# Reshaping a minibinder against a DUF5071 protein

Our target is a DUF5071 domain-containing protein from Comamonadaceae: METTVHVKQLIAEEILFANGDEVLADLGNVVEKIRILERPRQLIPIIFRWAEENHPYVLDDNPFLHFIEEDIDFIPALEESINRKPTALTIWIVHRLANGETDRSKINHWVAILQRVLRHPRTDEICREDTESFISYHIKRHA

Our starting minibinder has 63 residues: SFTKKEVKKMLSELRELVKKVKDNENIQERLNIIEKALEEDGDPDEIALALLDVLIKIVRKMK

This is the structural model for those sequences.
């Protein structure tokens, strides 16, 4: 819709999250404000879309990652985000899902998703490198 | 998907938060633009994304 395009144009500014403790603290404070909202879990698909647009740097201590993982039904939104555009946020979550499994069949399921990320047309170079590292880790660990 | 009512609530909550921020004129202007888009029947999911971006800005300025 035309209003939607206008809003994106007005808010389209360079938001580059530098890696560092200040960025992690800022995201932690954002999560705390999100928790106060009436329906905080409805923001999970929006956080995925935000990551697709802003390319955040993500490690296993990222506050958005942990907030998403608290939801008992986040996997459909995760899969939709991966289909649109794999991000550091989504591949870290898949890596952690694989790392938490003991069933070889379920581990293979998540590794197969990471392998499909390598073939995804919108996967950027940094995301590709992290995904390759995660695949190697899981193959070596379960060899 | 968000409803119009849900994003109006989120907008209201962010307006209360921005009052605690010094030099908040730029953020207030962004909220005014977002509110106008909501009044013009903008896509609630796109408005929610814009409001999340504003929330991040609010948090960064409160330091």
């Amino acid at each position: 819709m035309e209003t939607t395009v206008h809003v994106k144009q007005l808010i389209a500014e360079e938001i580059l999250f530098a890696n560092g403790d200040e960025v992690l603290a800022d995201l932690g404070n954002v999560v705390e404000k999100i928790r106060i909202l009436e329906r905080p879990r409805q923001l999970i698909p929006i956080i995925f879309r935000w990551a697709e647009e802003n390319h955040p740097y993500v490690l296993d201590d990222n506050p958005f990652l942990h907030f998403i993982e608290e939801d008992i039904d986040f996997i459909p939104a995760l899969e939709e985000s991966i289909n649109r555009k794999p991000t550091a946020l989504t591949i870290w979550i898949v890596h952690r899902l694989a790392n938490g499994e003991t069933d070889r069949s379920k581990i293979n399921h998540w590794v197969a998703i990471l392998q499909r990320v390598l073939r995804h047309p919108r996967t950027d170079e940094i995301c590709r490198e992290d995904t390759e590292s995660f695949i190697s880790y899981h193959i070596k660990r379960h060899a | 998907s968000f409803t119009k009512k849900e994003v109006k609530k989120m907008l209201s909550e962010l307006r209360e938060l921005v009052k605690k921020v010094k030099d908040n004129e730029n953020i207030q202007e962004r909220l005014n633009i977002i509110e106008k888009a909501l009044e013009e029947d903008g896509d609630p999911d796109e408005i929610a994304l814009a409001l999340l971006d504003v929330l991040i800005k609010i948090v960064r300025k409160m330091k």

The site is mostly helical. The binder's third helix lays Leu49, Leu52 and Ile56 against target Trp50 and its hydrophobic surroundings, including Val30, Ile46 and Ile47. Its first helix reaches target Leu37 and Leu43, its second reaches target Leu10, and salt bridges line the edges.

Every structure and outcome here is computed, and none has been measured. Each new design builds on the best so far, which we call the working design.

## A50V

Predicted affinity for A50V is compromised. Ala50, in the binder's third helix, only grazes target Val7 and Ile11, whereas valine rests against Ile11. Binder Arg60 also gains a salt bridge to target Glu22, so the contacts don't explain the loss. We keep alanine.

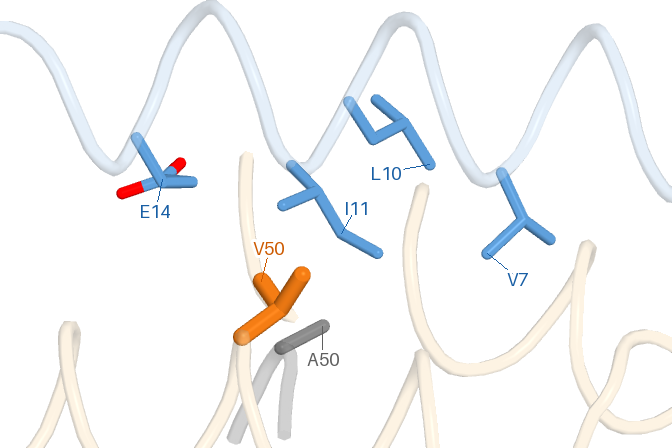
A50V, with the old side chain gray, the new one orange, and target Val7, Leu10, Ile11 and Glu14 blue. Dashes in these pictures mark polar contacts in a single prediction; some don't hold up in repeat predictions, and the text doesn't count them.

## L52Q+V59I

Modelled binding strength for L52Q+V59I is far lower than for the working design. In the third helix, Leu52 normally nestles against target Ile46, Ile47 and Trp50, and Val59 against target Asp26, Asn29 and Val30. The variant has no reliable placement. Polar glutamine probably suits that greasy patch poorly, though either change could be responsible.

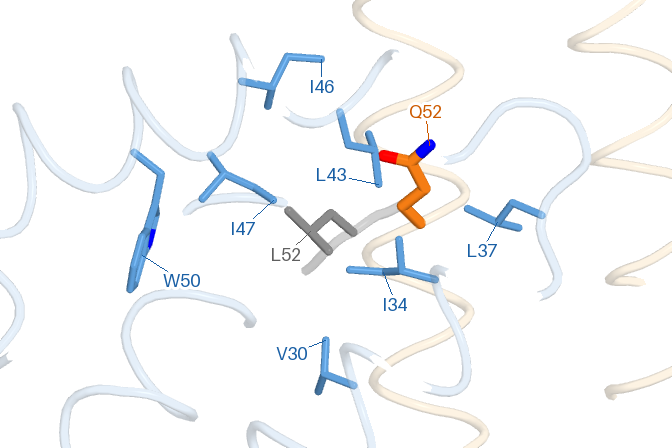
L52Q among target Ile46, Ile47 and Trp50.

## D43L+K57D

According to the prediction, D43L+K57D makes the binder much worse at holding the target. Binder loop residue Asp43 merely brushes target Thr4, and third-helix Lys57 has no lasting partner, yet no convincing complex emerges. Those sparse contacts offer no explanation.

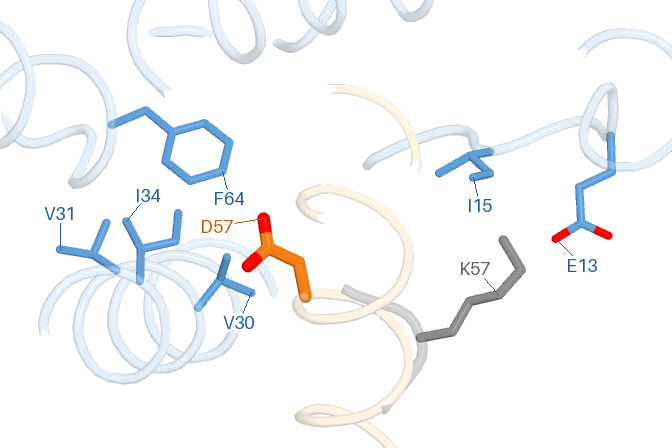
K57D, overlaid on the earlier design's pose, with target Glu13, Ile15, Val30 and Phe64.

## I56G

Expected affinity for I56G is severely compromised. Binder Ile56 lies against target Val30 and Trp50, and with glycine the docking becomes uncertain. Glycine removes the hydrophobic side chain and tends to loosen helices, and both effects may matter.

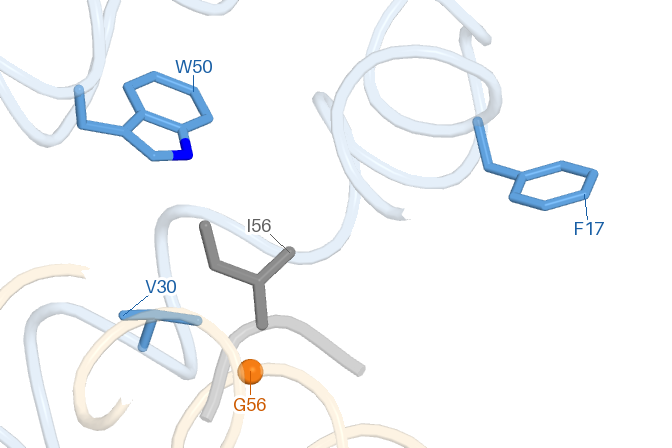
I56G beside target Phe17, Val30 and Trp50.

## K36Q+L38I

Computed binding for K36Q+L38I is stronger than for the working design. Neither second-helix position touches the target consistently, before or after, so any benefit is presumably indirect. We carry both changes forward.

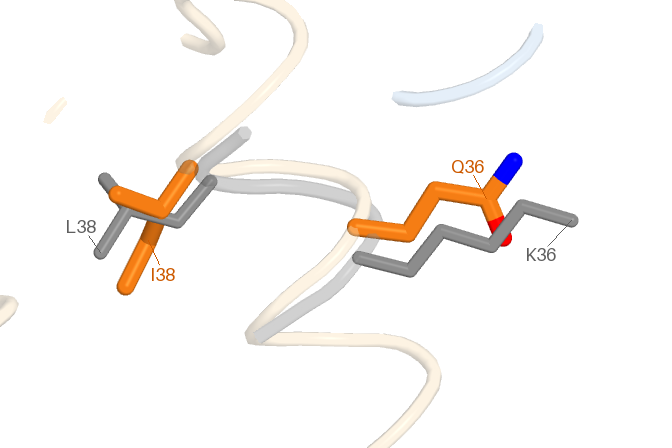
K36Q+L38I, with no target residue near enough to draw.

## D53F

The prediction says D53F makes the binder far better at holding the target. In the third helix, Asp53 only skims target Leu10, Ile11 and Trp50, while phenylalanine settles against target Ile11, Glu14 and Trp50. Nearby, binder Ile34 replaces Ile33 against target Leu10.

The gain could come from covering hydrophobic surface, or from removing a negative charge near target Glu14. Phe53 joins the working design.

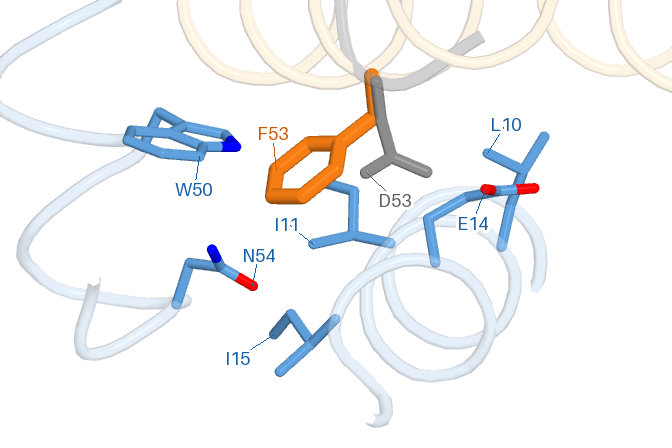
D53F with target Ile11, Glu14, Ile15 and Trp50.

## E6Q+V54A

Predicted affinity drops with E6Q+V54A. At first-helix position 6, glutamine keeps the hydrogen bond to target Gln42 but gives up the salt bridge to target Arg39. Ala54 loses valine's faint contact with target Leu10, which binder Ile33 touches again. The missing charge is a plausible cause, though it isn't tested alone.

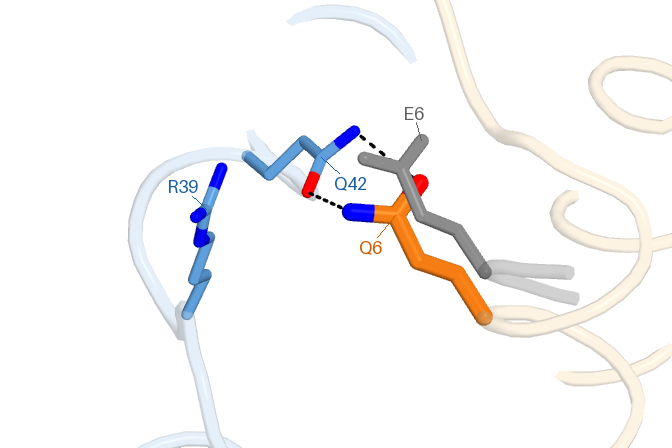
E6Q next to target Arg39 and Gln42.

## L55Y+M62D

Modelled binding for L55Y+M62D falls far below the working design's. Along the third helix, Leu55 normally meets target Val30 and Lys33, and Met62 just reaches that lysine. The variant finds no dependable binding mode. Tyrosine may be too bulky, but we can't separate its effect from the aspartate's.

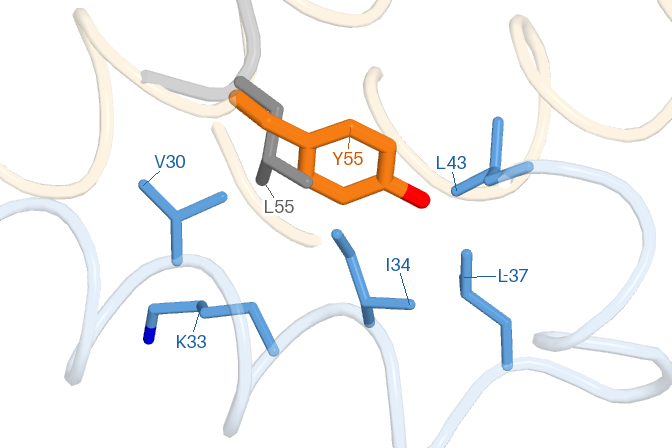
L55Y near target Val30, Lys33 and Ile34.

## E6A+L52W

E6A+L52W is predicted to leave the binder much worse at holding the target. Its placement becomes unreliable. Alanine cannot reproduce the bonds from binder Glu6 to target Arg39 and Gln42, and tryptophan may overfill leucine's space beside target Ile46, Ile47 and Trp50.

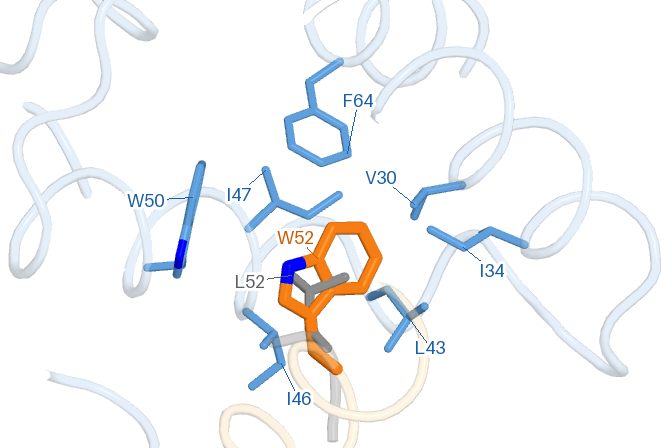
L52W among target Ile34, Ile46, Ile47 and Trp50.

## F53K+V59H

Expected affinity for F53K+V59H is heavily compromised. Binder Phe53 covers target Ile11, Glu14 and Trp50, while binder Val59 meets target Asn29 and Val30. Their replacements yield no trustworthy complex, perhaps because lysine brings charge onto a largely hydrophobic patch, or because histidine outgrows valine's space.

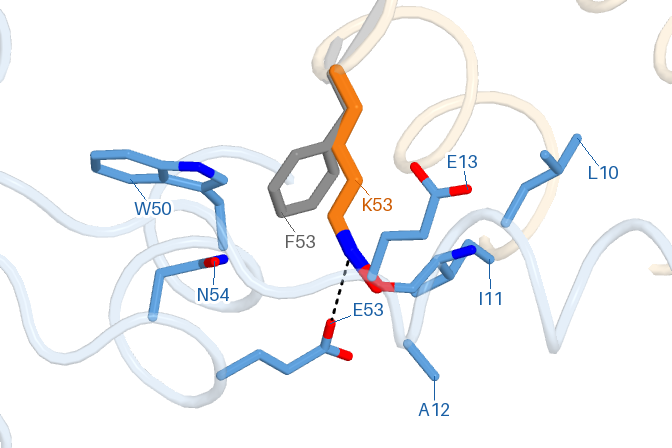
F53K near target Ile11, Trp50 and Asn54.

## V59I

Computed binding strength for V59I alone is far lower than for the working design. Isoleucine keeps valine's contacts with target Asn29 and Val30 and adds target Asp26 and Lys33. But look at the first helix: binder Met10 leaves target Leu43, and binder Glu13 leaves target Leu37. One extra carbon may be enough to shift the whole binder. It also means we can't pin the earlier L52Q+V59I result on glutamine.

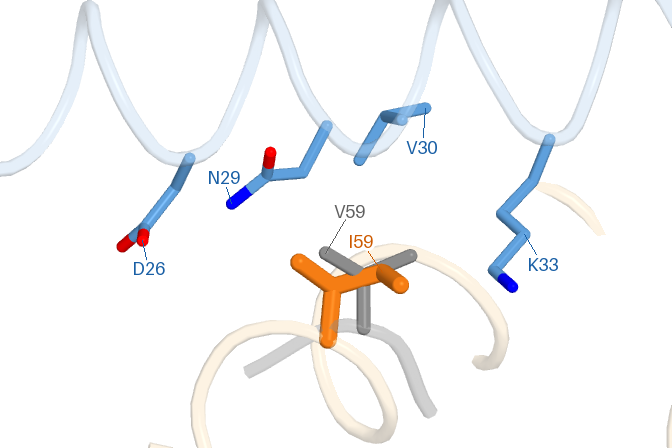
V59I with target Asp26, Asn29, Val30 and Lys33.

## L49N+L52W

According to the prediction, L49N+L52W greatly weakens the binder's hold. Both leucines lean on target Ile46 and Trp50, with Leu49 also reaching target Ile11 and Arg49. Without them, no clear docking emerges. Making one polar and the other bulky probably spoils this central fit.

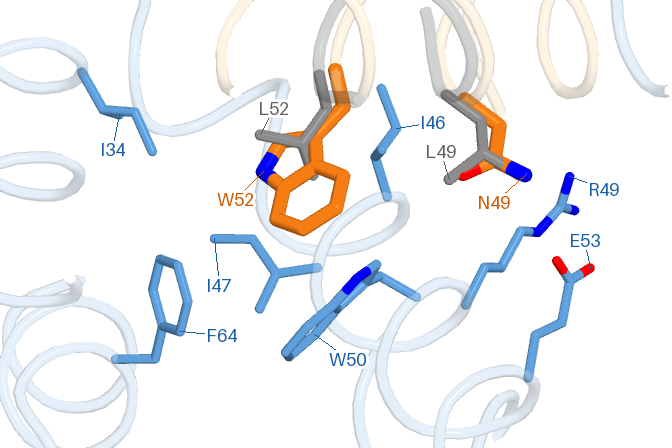
L49N+L52W around target Ile46, Arg49 and Trp50.

## L52A+R60E

Predicted affinity for L52A+R60E is sharply reduced. The bound arrangement is uncertain, so we reason from the old contacts. Alanine likely leaves a gap beside target Ile46, Ile47 and Trp50. Binder Arg60 forms a salt bridge with target Asp26, which glutamate would tend to repel.

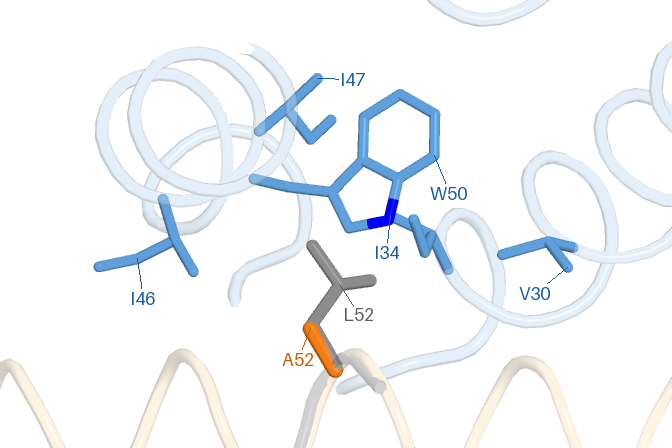
L52A, overlaid on the earlier design's pose, with target Ile46, Ile47 and Trp50.

## E13L+G42Q

Modelled binding strength for E13L+G42Q is higher than for the working design. On the first helix, Glu13 touches target Leu37, while leucine covers both that residue and target Ile36. In the binder's loop, Gly42 has no steady partner, but glutamine hydrogen-bonds to the backbone of target Thr3 and lies along Thr3, Thr4 and Val7. Binder Met10 also picks up target Leu37, and binder Val59 regains target Asp26.

A better hydrophobic match and a new loop anchor could each help. We keep both changes.

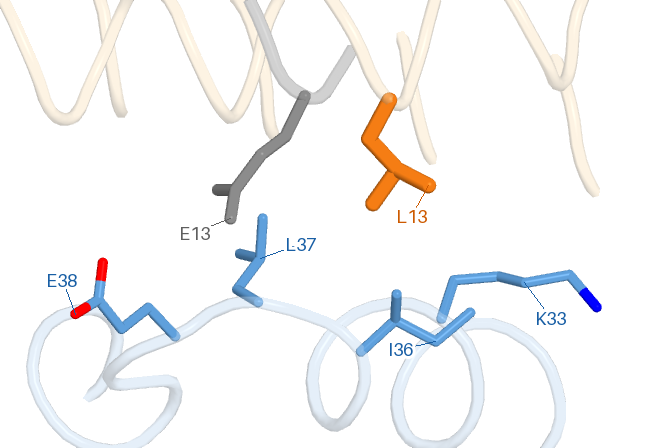
E13L beside target Lys33, Ile36, Leu37 and Glu38.

## R30K+F53N

In the prediction, R30K+F53N leaves the binder about as good at holding the target. At second-helix position 30, lysine keeps arginine's contacts with target Leu10 and Glu13 but loses the salt bridge to target Glu14. Asn53 trades phenylalanine's broad packing for a hydrogen bond to target Trp50, and binder Lys63 gains a salt bridge to target Glu22.

So the ring appears dispensable in this combination, suggesting that D53F helps at least partly by removing charge. The working design stays as it is.

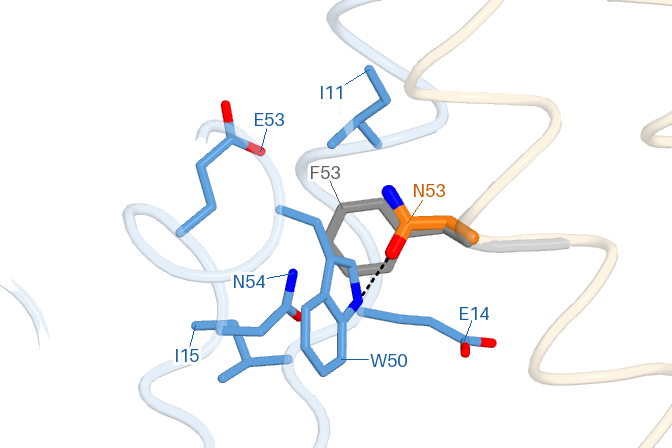
F53N with target Ile11, Glu14 and Trp50.

## E46S+A48I

Expected affinity for E46S+A48I is badly compromised. Early in the third helix, Glu46 pairs with target Arg49, whereas serine only grazes target Val7 and Ile11. Binder position 48 touches target Ile46 either way, but binder Ser1 and Glu6 lose their hydrogen bonds to target Gln42. Lost charge pairing, added bulk or both may be responsible.

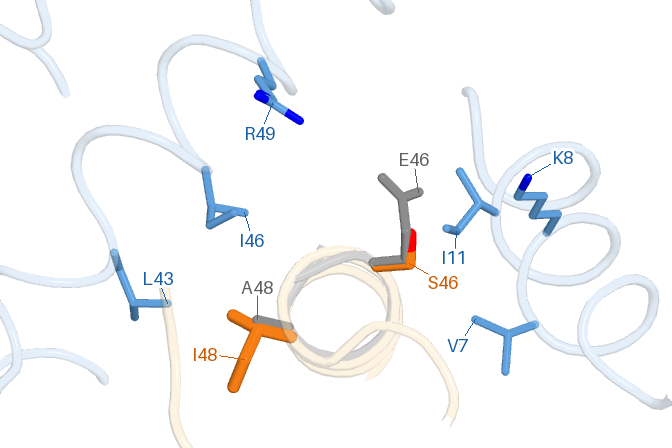
E46S+A48I near target Val7, Ile11, Ile46 and Arg49.

## V54W

Computed binding for V54W is roughly level with the working design. Binder Val54 hardly reaches target Leu10. Tryptophan rests on target Glu14, but binder Arg30 and Phe53 lose their contacts with that glutamate, and binder Val59 leaves target Asp26. Gains and losses seem to cancel, and we keep valine.

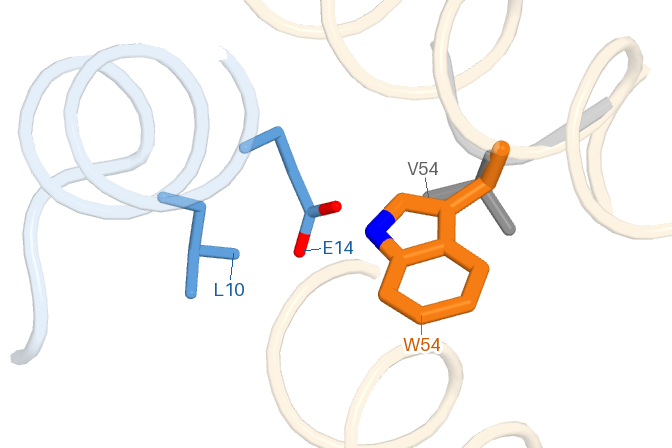
V54W beside target Leu10 and Glu14.

## What this target wants

The best design carries E13L+K36Q+L38I+G42Q+D53F. It has a confidently modelled interface and is predicted to bind far better than the start.

Here is its sequence: SFTKKEVKKMLSLLRELVKKVKDNENIQERLNIIEQAIEEDQDPDEIALALLFVLIKIVRKMK

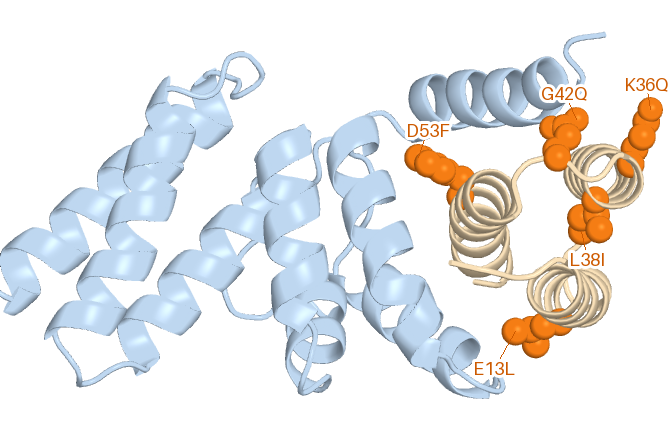
The whole final complex, with the target pale blue, the binder pale orange and the changed side chains as orange spheres.

The predictions favor a closely fitted aliphatic face on the third helix: Leu49, Leu52, Leu55, Ile56 and Val59, spanning target Val30, Ile46, Ile47 and Trp50. Single changes give the clearest evidence, arguing against glycine at 56 and against even slight enlargement at 50 or 59. Binder position 53 does best uncharged, with phenylalanine for packing or, alongside R30K, asparagine for hydrogen bonding.

Around that core, they favor binder Leu13 against target Ile36 and Leu37, together with binder Gln42 against target Thr3, plus the unexplained K36Q+L38I pair. They also favor keeping binder Glu6, Glu46 and Arg60 opposite target Arg39, Arg49 and Asp26, respectively. Judging from paired changes, we should avoid breaking those salt bridges or making the central leucines polar, tiny or aromatic.